# Side-chain swaps in a minibinder for a Polyangium STAS/SEC14 protein

Our target is a STAS/SEC14 domain-containing protein from Polyangium, or possibly one domain of it.

Target sequence: MDTPSDGWEYLGRHPIRFEPPDIVICRPIGAVTADDVRAGMAYLDRTSKRIGRGVIYLADLSELTRYAPEMVLQNFKSFPVGAMRASAMFGANPYQRAVTDMILRATRLLGLEIGRIPIASFPDEAAARAWVEELRRKG

Starting minibinder: MKEELKKELSALFFAFRFLYKNNKDNPAVKDAYEQAKEIYDLVYDDDDDGGDPDEDDLEIAVDAFSLALAVVIRIVRRERRRRRR

Structure prediction before any mutation:
């Protein structure tokens, strides 16, 4: 994995970065493959183990154009328990947001562990980060 | 492939509609139908093809509909068993 001068690490072509004490932010660009998803989940798992707690995961979806269908299934079946304690997505188009909301509601009604994590979508990064600060005050 | 996925999505949507019309007092069924309708309308918007979903988007939507529908059916079946008592 290259460590370019801009301070970002990369999952293939997708910038990812740890922000102490507990944030991981990813800004996928273009298509996200199953290998990219696996690498991202490994990054979250390694980071959470290193810091001794679940990360807060921020995802910038504004440059995402396509994602693999198996990525959705893998997120529900193989998600590392404890790796993530909250997630905020931002910049998704209305279609992506509506589909994500349906999946999240279904996972909560099924009682899946990922459905128990606070996960929300926001129009922009500032709104997502404000929500994260709210979560930090409560916990 | 794209047309087959749209047909599958449509069939699943009408299953949500059927469940809603037969379970109007169940908020989980109503909410699931309204979510499905929002996505269905986005796919079949005749006035604007600038947001036309691609094959991958449609596959994700079909998977999401299938998951949500299974959940709703489980809720309806549980409620029917409760009413028999």
């Amino acid at each position: 994995m290259d460590t370019p001068s801009d301070g970002w690490e990369y999952l293939g072509r997708h910038p990812i970065r740890f922000e102490p004490p507990d944030i991981v932010i990813c800004r996928p660009i273009g298509a996200v493959t199953a290998d990219d998803v696996r690498a991202g989940m490994a990054y979250l798992d390694r980071t959470s183990k290193r810091i001794g707690r679940g990360v807060i995961y921020l995802a910038d979806l504004s440059e995402l154009t396509r994602y693999a269908p198996e990525m959705v299934l893998q997120n529900f079946k193989s998600f590392p328990v404890g790796a993530m304690r909250a997630s905020a997505m931002f910049g998704a188009n209305p279609y992506q947001r509506a589909v994500t909301d349906m999946i999240l509601r279904a996972t909560r009604l099924l009682g899946l562990e990922i459905g128990r994590i606070p996960i929300a979508s926001f129009p922009d990064e500032a709104a997502a980060r404000a929500w994260v600060e709210e979560l930090r005050r409560k916990g | 492939m794209k047309e087959e996925l749209k047909k599958e999505l449509s069939a699943l949507f009408f299953a949500f509609r059927f469940l809603y019309k037969n379970n109007k007092d169940n908020p989980a069924v109503k909410d699931a139908y309204e979510q499905a309708k929002e996505i269905y309308d986005l796919v079949y918007d005749d006035d604007d093809d600038g947001g036309d979903p691609d094959e991958d988007d449609l596959e994700i939507a079909v998977d999401a509909f299938s998951l949500a529908l299974a959940v709703v059916i489980r809720i309806v079946r549980r409620e029917r068993r409760r009413r028999r008592r």

Every structure and outcome here is a computer model's prediction, and none comes from an experiment.

## L58Q/I75M

We begin in the binder's third helix with L58Q/I75M, which is predicted to bind far worse than the start. Leu58 only grazes the target's Tyr95, while Ile75 rests against the target's Leu109. The mutant cannot be placed reliably, so we have no new contacts to tell us which swap matters.

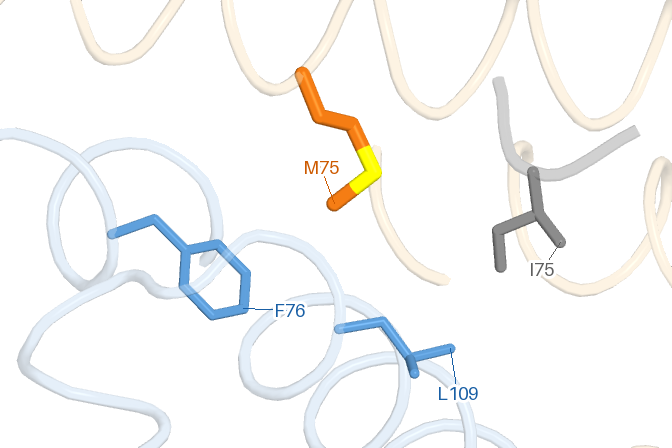
I75M overlaid on the earlier pose near target Phe76 and Leu109, with the old side chain gray, the new one orange and target residues blue. In every panel, a dashed line is a polar contact in that particular model; the text follows the consensus of the predictions, so the two can differ.

## F65N/A68I

In the same helix, F65N/A68I brings a predicted loss. Both original residues lean on the target's Met102, and the mutant's position is uncertain. Polar asparagine may cover methionine poorly, or branched isoleucine may crowd it.

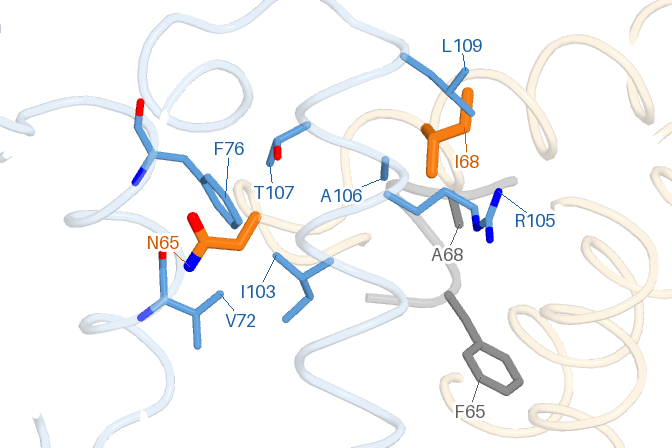
F65N/A68I overlaid on the earlier pose, with target residues including Ile103, Arg105, Ala106 and Leu109.

## A61N/F65M

A61N/F65M is computed to be strongly unfavorable. Ala61 lightly touches the target's Tyr95 and Val99, one helical turn from the binder's Phe65. Again we get no trustworthy placement. Both mutants that remove Phe65 lose ground, suggesting that its ring matters, but each also brings asparagine to a greasy surface.

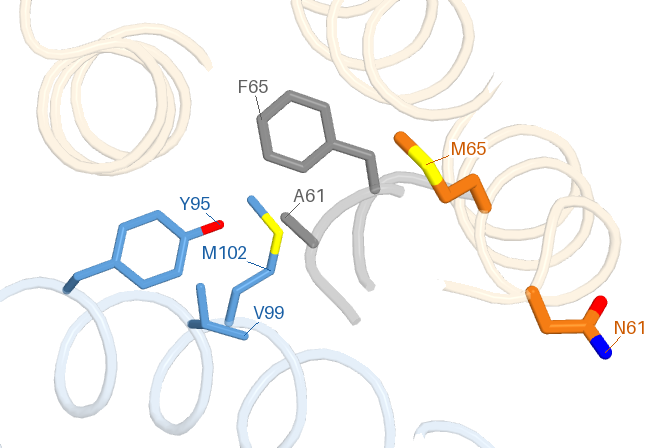
A61N/F65M overlaid on the earlier pose beside target Tyr95, Val99 and Met102.

## R74K

R74K, late in the third helix, leaves predicted binding about the same. Arginine just reaches the target's Leu110, and lysine keeps the charge but finds no consistent partner, so little seems to be at stake. The start remains our running best.

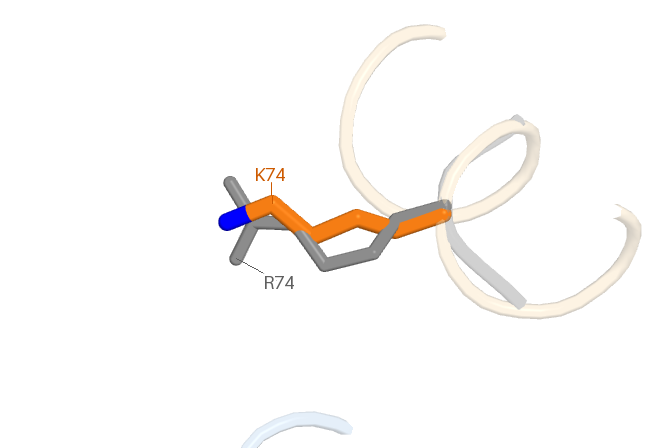
R74K with the old binder overlaid on the new pose and no target residue close enough to draw.

## I75Y

Next door, I75Y is predicted to boost binding. Tyrosine lies against the target's Leu109, as isoleucine does, and farther away the binder's Asp57 gains a hydrogen bond to the target's Asn93. A subtle shift in seating could be responsible, though the local contact doesn't explain the gain. We carry Tyr75 forward.

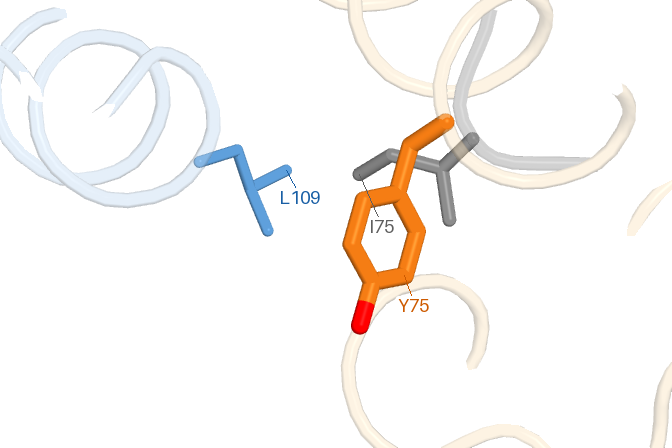
I75Y beside target Leu109, with the old binder overlaid on the new pose.

## G51W/A64I

G51W/A64I ranks far worse than our new running best. Gly51, in a binder loop, hydrogen-bonds through its backbone to the target's Tyr95, and Ala64, in the third helix, meets the target's Pro69. The mutant has no dependable placement. Both swaps enlarge small residues, so crowding or lost loop flexibility is plausible.

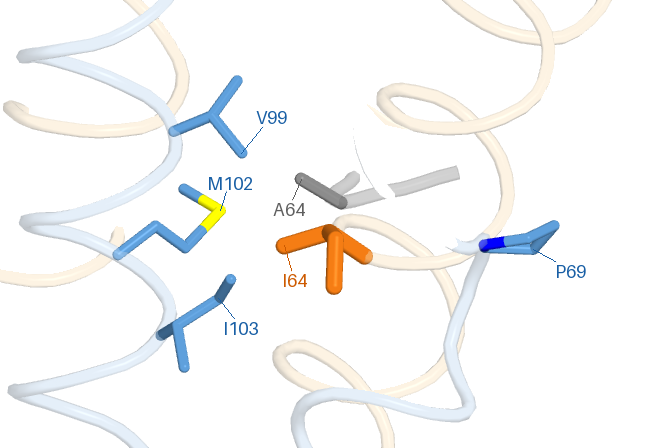
A64I among target Pro69, Val99, Met102 and Ile103.

## L42I/A68M

L42I/A68M gives a predicted gain and becomes the running best. In the second helix, Ile42 still touches the target's Tyr95 but gives up Leu42's backbone hydrogen bond to it and the contact with neighboring Pro94. In the third, Ala68 reaches only the target's Met102, whereas Met68 extends to Arg105, Ala106 and Leu109 as well.

Elsewhere, the binder's Asp31 and Gln35 gain contacts with the target's Arg105, while several polar links disappear, including a salt bridge from binder Glu38 to target Arg97. A flexible methionine lying along the target helix is an attractive explanation, but neither swap is tested alone.

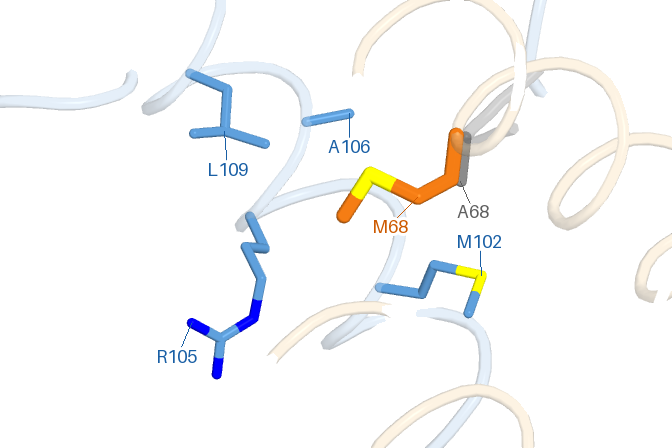
A68M with target Met102, Arg105, Ala106 and Leu109.

## A32S/I60Q

A32S/I60Q is predicted to diminish binding sharply. Position 32, in the second helix, skims the target's Met102 either way. Ile60, in the third, spans the target's Arg66, Tyr67 and Pro69; glutamine adds a hydrogen bond to the Tyr67 backbone but lets go of Pro69. That bond may not repay the cost of taking an amide out of water and losing nonpolar contact, although Ser32 could contribute too.

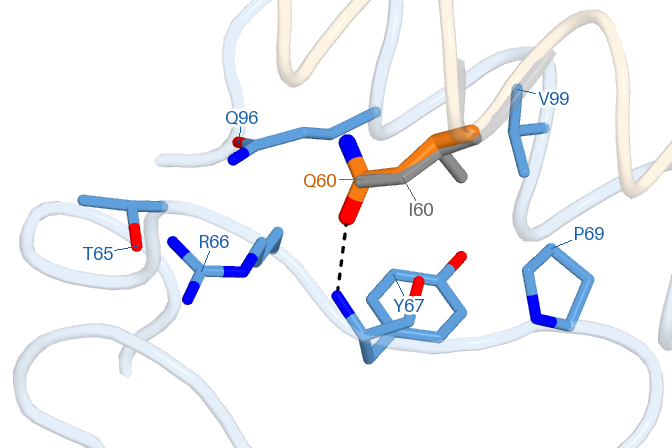
I60Q with target residues including Arg66, Tyr67 and Pro69.

## I42M/Y75L

I42M/Y75L is predicted to bind better. Where Ile42 meets only the target's Tyr95, Met42 also covers Pro94 and Ala98, so a longer, unbranched chain may suit this patch. Leu75 keeps tyrosine's contact with the target's Leu109, and the binder's Leu67 picks up the target's Ala106. We can't divide the credit, and both swaps join Met68 in the running best.

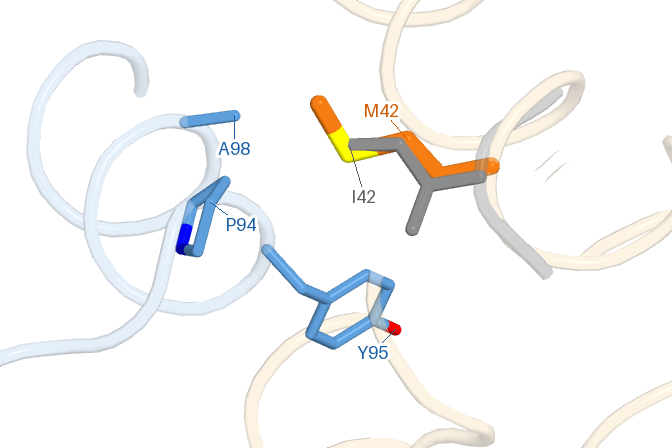
I42M beside target Pro94, Tyr95 and Ala98.

## I39L/I60L

I39L/I60L is computed to be unfavorable. Leu39, in the second helix, keeps the target's Tyr95 and Ala98 but loses Val99. Leu60 keeps the target's Tyr67 and Pro69 but loses Arg66. New backbone hydrogen bonds to Tyr95 apparently don't compensate. Notice that these swaps only move a branch point, which suggests that shape matters as well as greasiness.

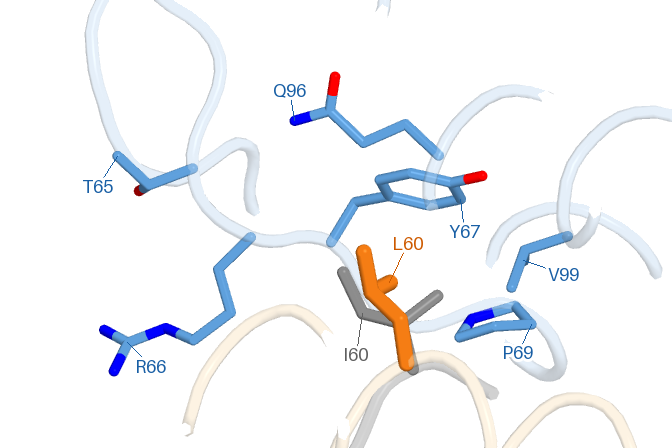
I60L near target residues including Thr65, Arg66, Tyr67 and Pro69.

## L58M

L58M is computed to be roughly neutral. Either side chain only brushes the target's Tyr95, as we might expect at the rim of an interface. The binder's Ile39 gains contact with the target's Met102 to no clear benefit, and we keep Leu58.

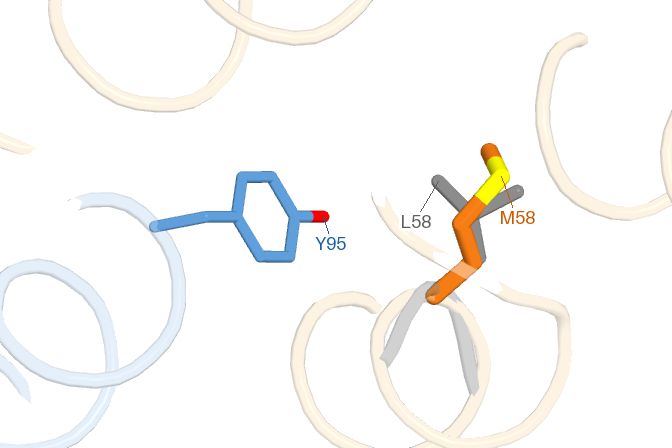
L58M beside target Tyr95.

## D63Y/V71M

With D63Y/V71M, both in the third helix, we see a large predicted loss. Tyr63 retains aspartate's contact with the target's Pro69 and adds Glu70, while Met71, like valine, meets the target's Leu109 and Leu110. Elsewhere, binder Ala28 leaves target Leu109, and binder Ile60 leaves target Arg66. The added bulk may push the binder into a poorer fit, despite new contacts with the target's Met102.

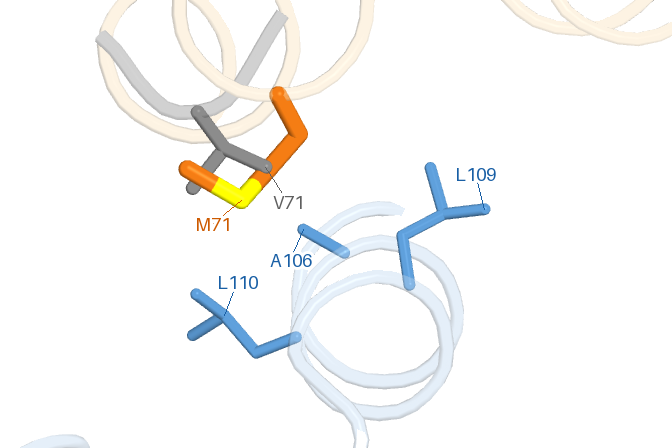
V71M with target Ala106, Leu109 and Leu110.

## L67I/L75I

L67I/L75I ranks about level with the running best. In the third helix, Ile67 holds on to the target's Pro69 and Leu73 and trades Ala106 for Glu70. Position 75 stays against the target's Leu109. It looks like an even exchange, and both leucines stay.

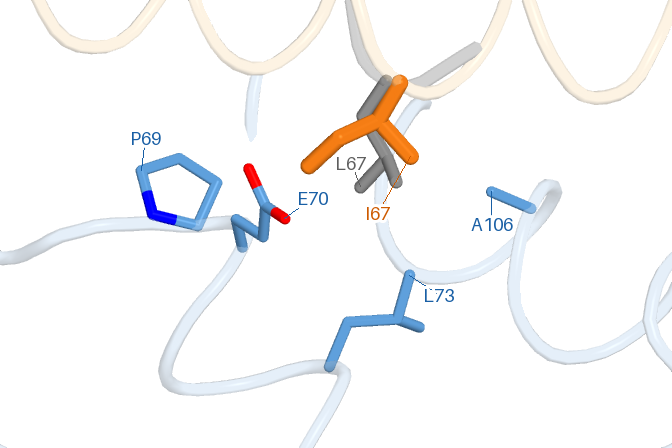
L67I among target Pro69, Glu70, Leu73 and Ala106.

## Q35W/D57N

Q35W/D57N is predicted to bind much worse. Gln35, in the second helix, hydrogen-bonds to the target's Arg105 and to the backbone of its Asp101. Tryptophan still touches the target's Met102 and Arg105 but bonds to the Ala98 backbone instead. In the third helix, Asn57 drops aspartate's charge and switches its hydrogen bond from the target's Gln96 to Asn93.

Glutamine's side chain can both donate and accept hydrogen bonds, whereas tryptophan's only donates. That may be part of the loss, though either swap could be responsible.

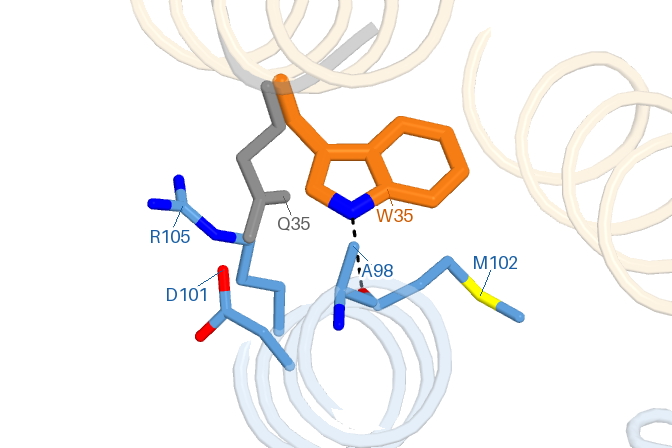
Q35W with target Ala98, Asp101, Met102 and Arg105.

## D63E

D63E makes little predicted difference. Both acids sit against the target's Pro69, so the extra length seems to offer nothing new. We keep Asp63.

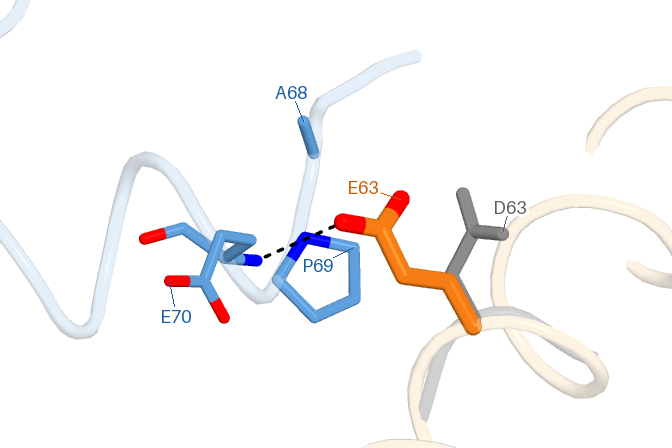
D63E near target Ala68, Pro69 and Glu70.

## L75F

L75F is predicted to diminish binding. Phenylalanine still meets the target's Leu109, but binder Ile39 loses target Tyr95 and Val99, and binder Met42 loses target Ala98, even as new hydrogen bonds form. Perhaps the binder tilts. Remember that tyrosine ranks better than isoleucine here in an earlier design, so we can't infer a general dislike of rings.

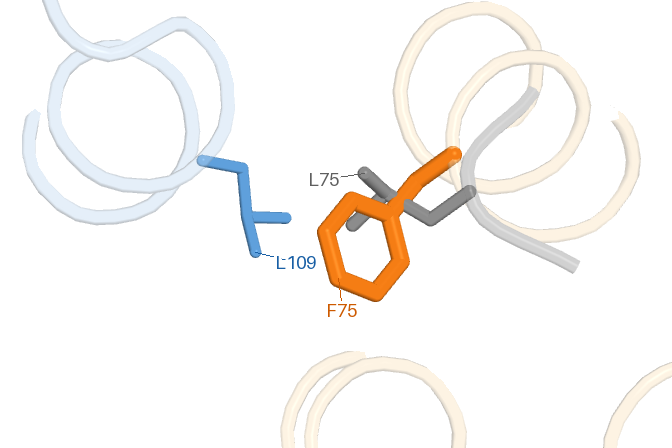
L75F beside target Leu109.

## D56Y

D56Y, early in the third helix, ranks far worse. Both residues touch the target's Arg66, but with tyrosine, binder Ile60 loses that arginine and binder Ala28 loses target Leu109. Removing a negative charge beside arginine is a plausible cause, although a salt bridge between them, seen in the starting design, is absent from the running best.

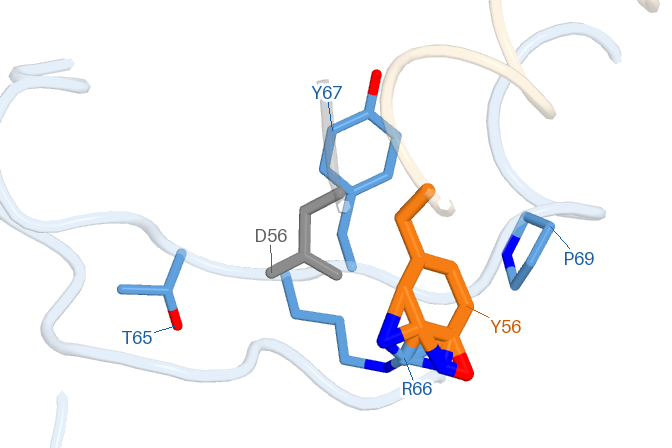
D56Y with target Thr65, Arg66, Tyr67 and Pro69.

## L42M/A68M/I75L and what the target wants

The best design overall carries L42M/A68M/I75L relative to the start. It is predicted to bind far better, with a confidently modelled interface.

Final sequence: MKEELKKELSALFFAFRFLYKNNKDNPAVKDAYEQAKEIYDMVYDDDDDGGDPDEDDLEIAVDAFSLMLAVVIRLVRRERRRRRR

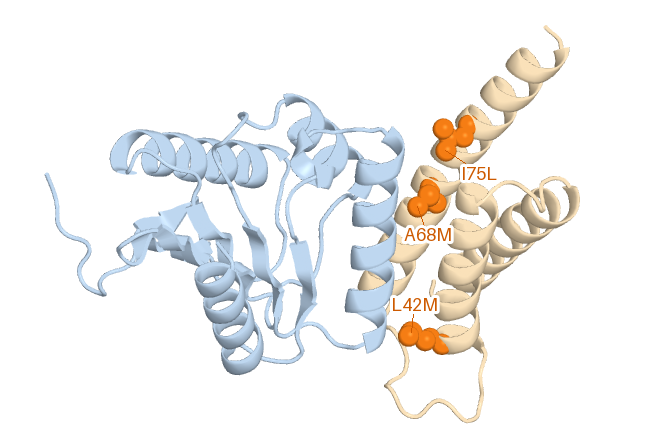
The whole final complex, with the target pale blue, the binder pale orange and the L42M/A68M/I75L side chains as orange spheres.

So what do the predictions favor? Chiefly, they favor nonpolar cover along the target helix from Pro94 to Leu110. The binder's Ile39 and Met42 take the Tyr95 end, Phe65 and Met68 take the Met102 region, and Val71 and Leu75 take the Leu109 end. Flexible methionines at 42 and 68 broaden that cover, though each arrives with another swap. Alongside, the binder's aliphatic Ile60 and Leu67 cover the patch around the target's Pro69.

They also favor keeping the polar partners: binder Asp31 and Gln35 at target Arg105, binder Asp56 at target Arg66, and binder Asp57 at target Gln96. Conservative swaps at binder positions 58, 63 and 74 change little.

The predictions argue against tyrosine at binder position 56 and against phenylalanine in place of Leu75. More tentatively, since the evidence comes from paired swaps, they discourage polar side chains at binder positions 60, 61 and 65, extra bulk at 35, 51, 64 and 71, and leucine in place of isoleucine at 39 and 60.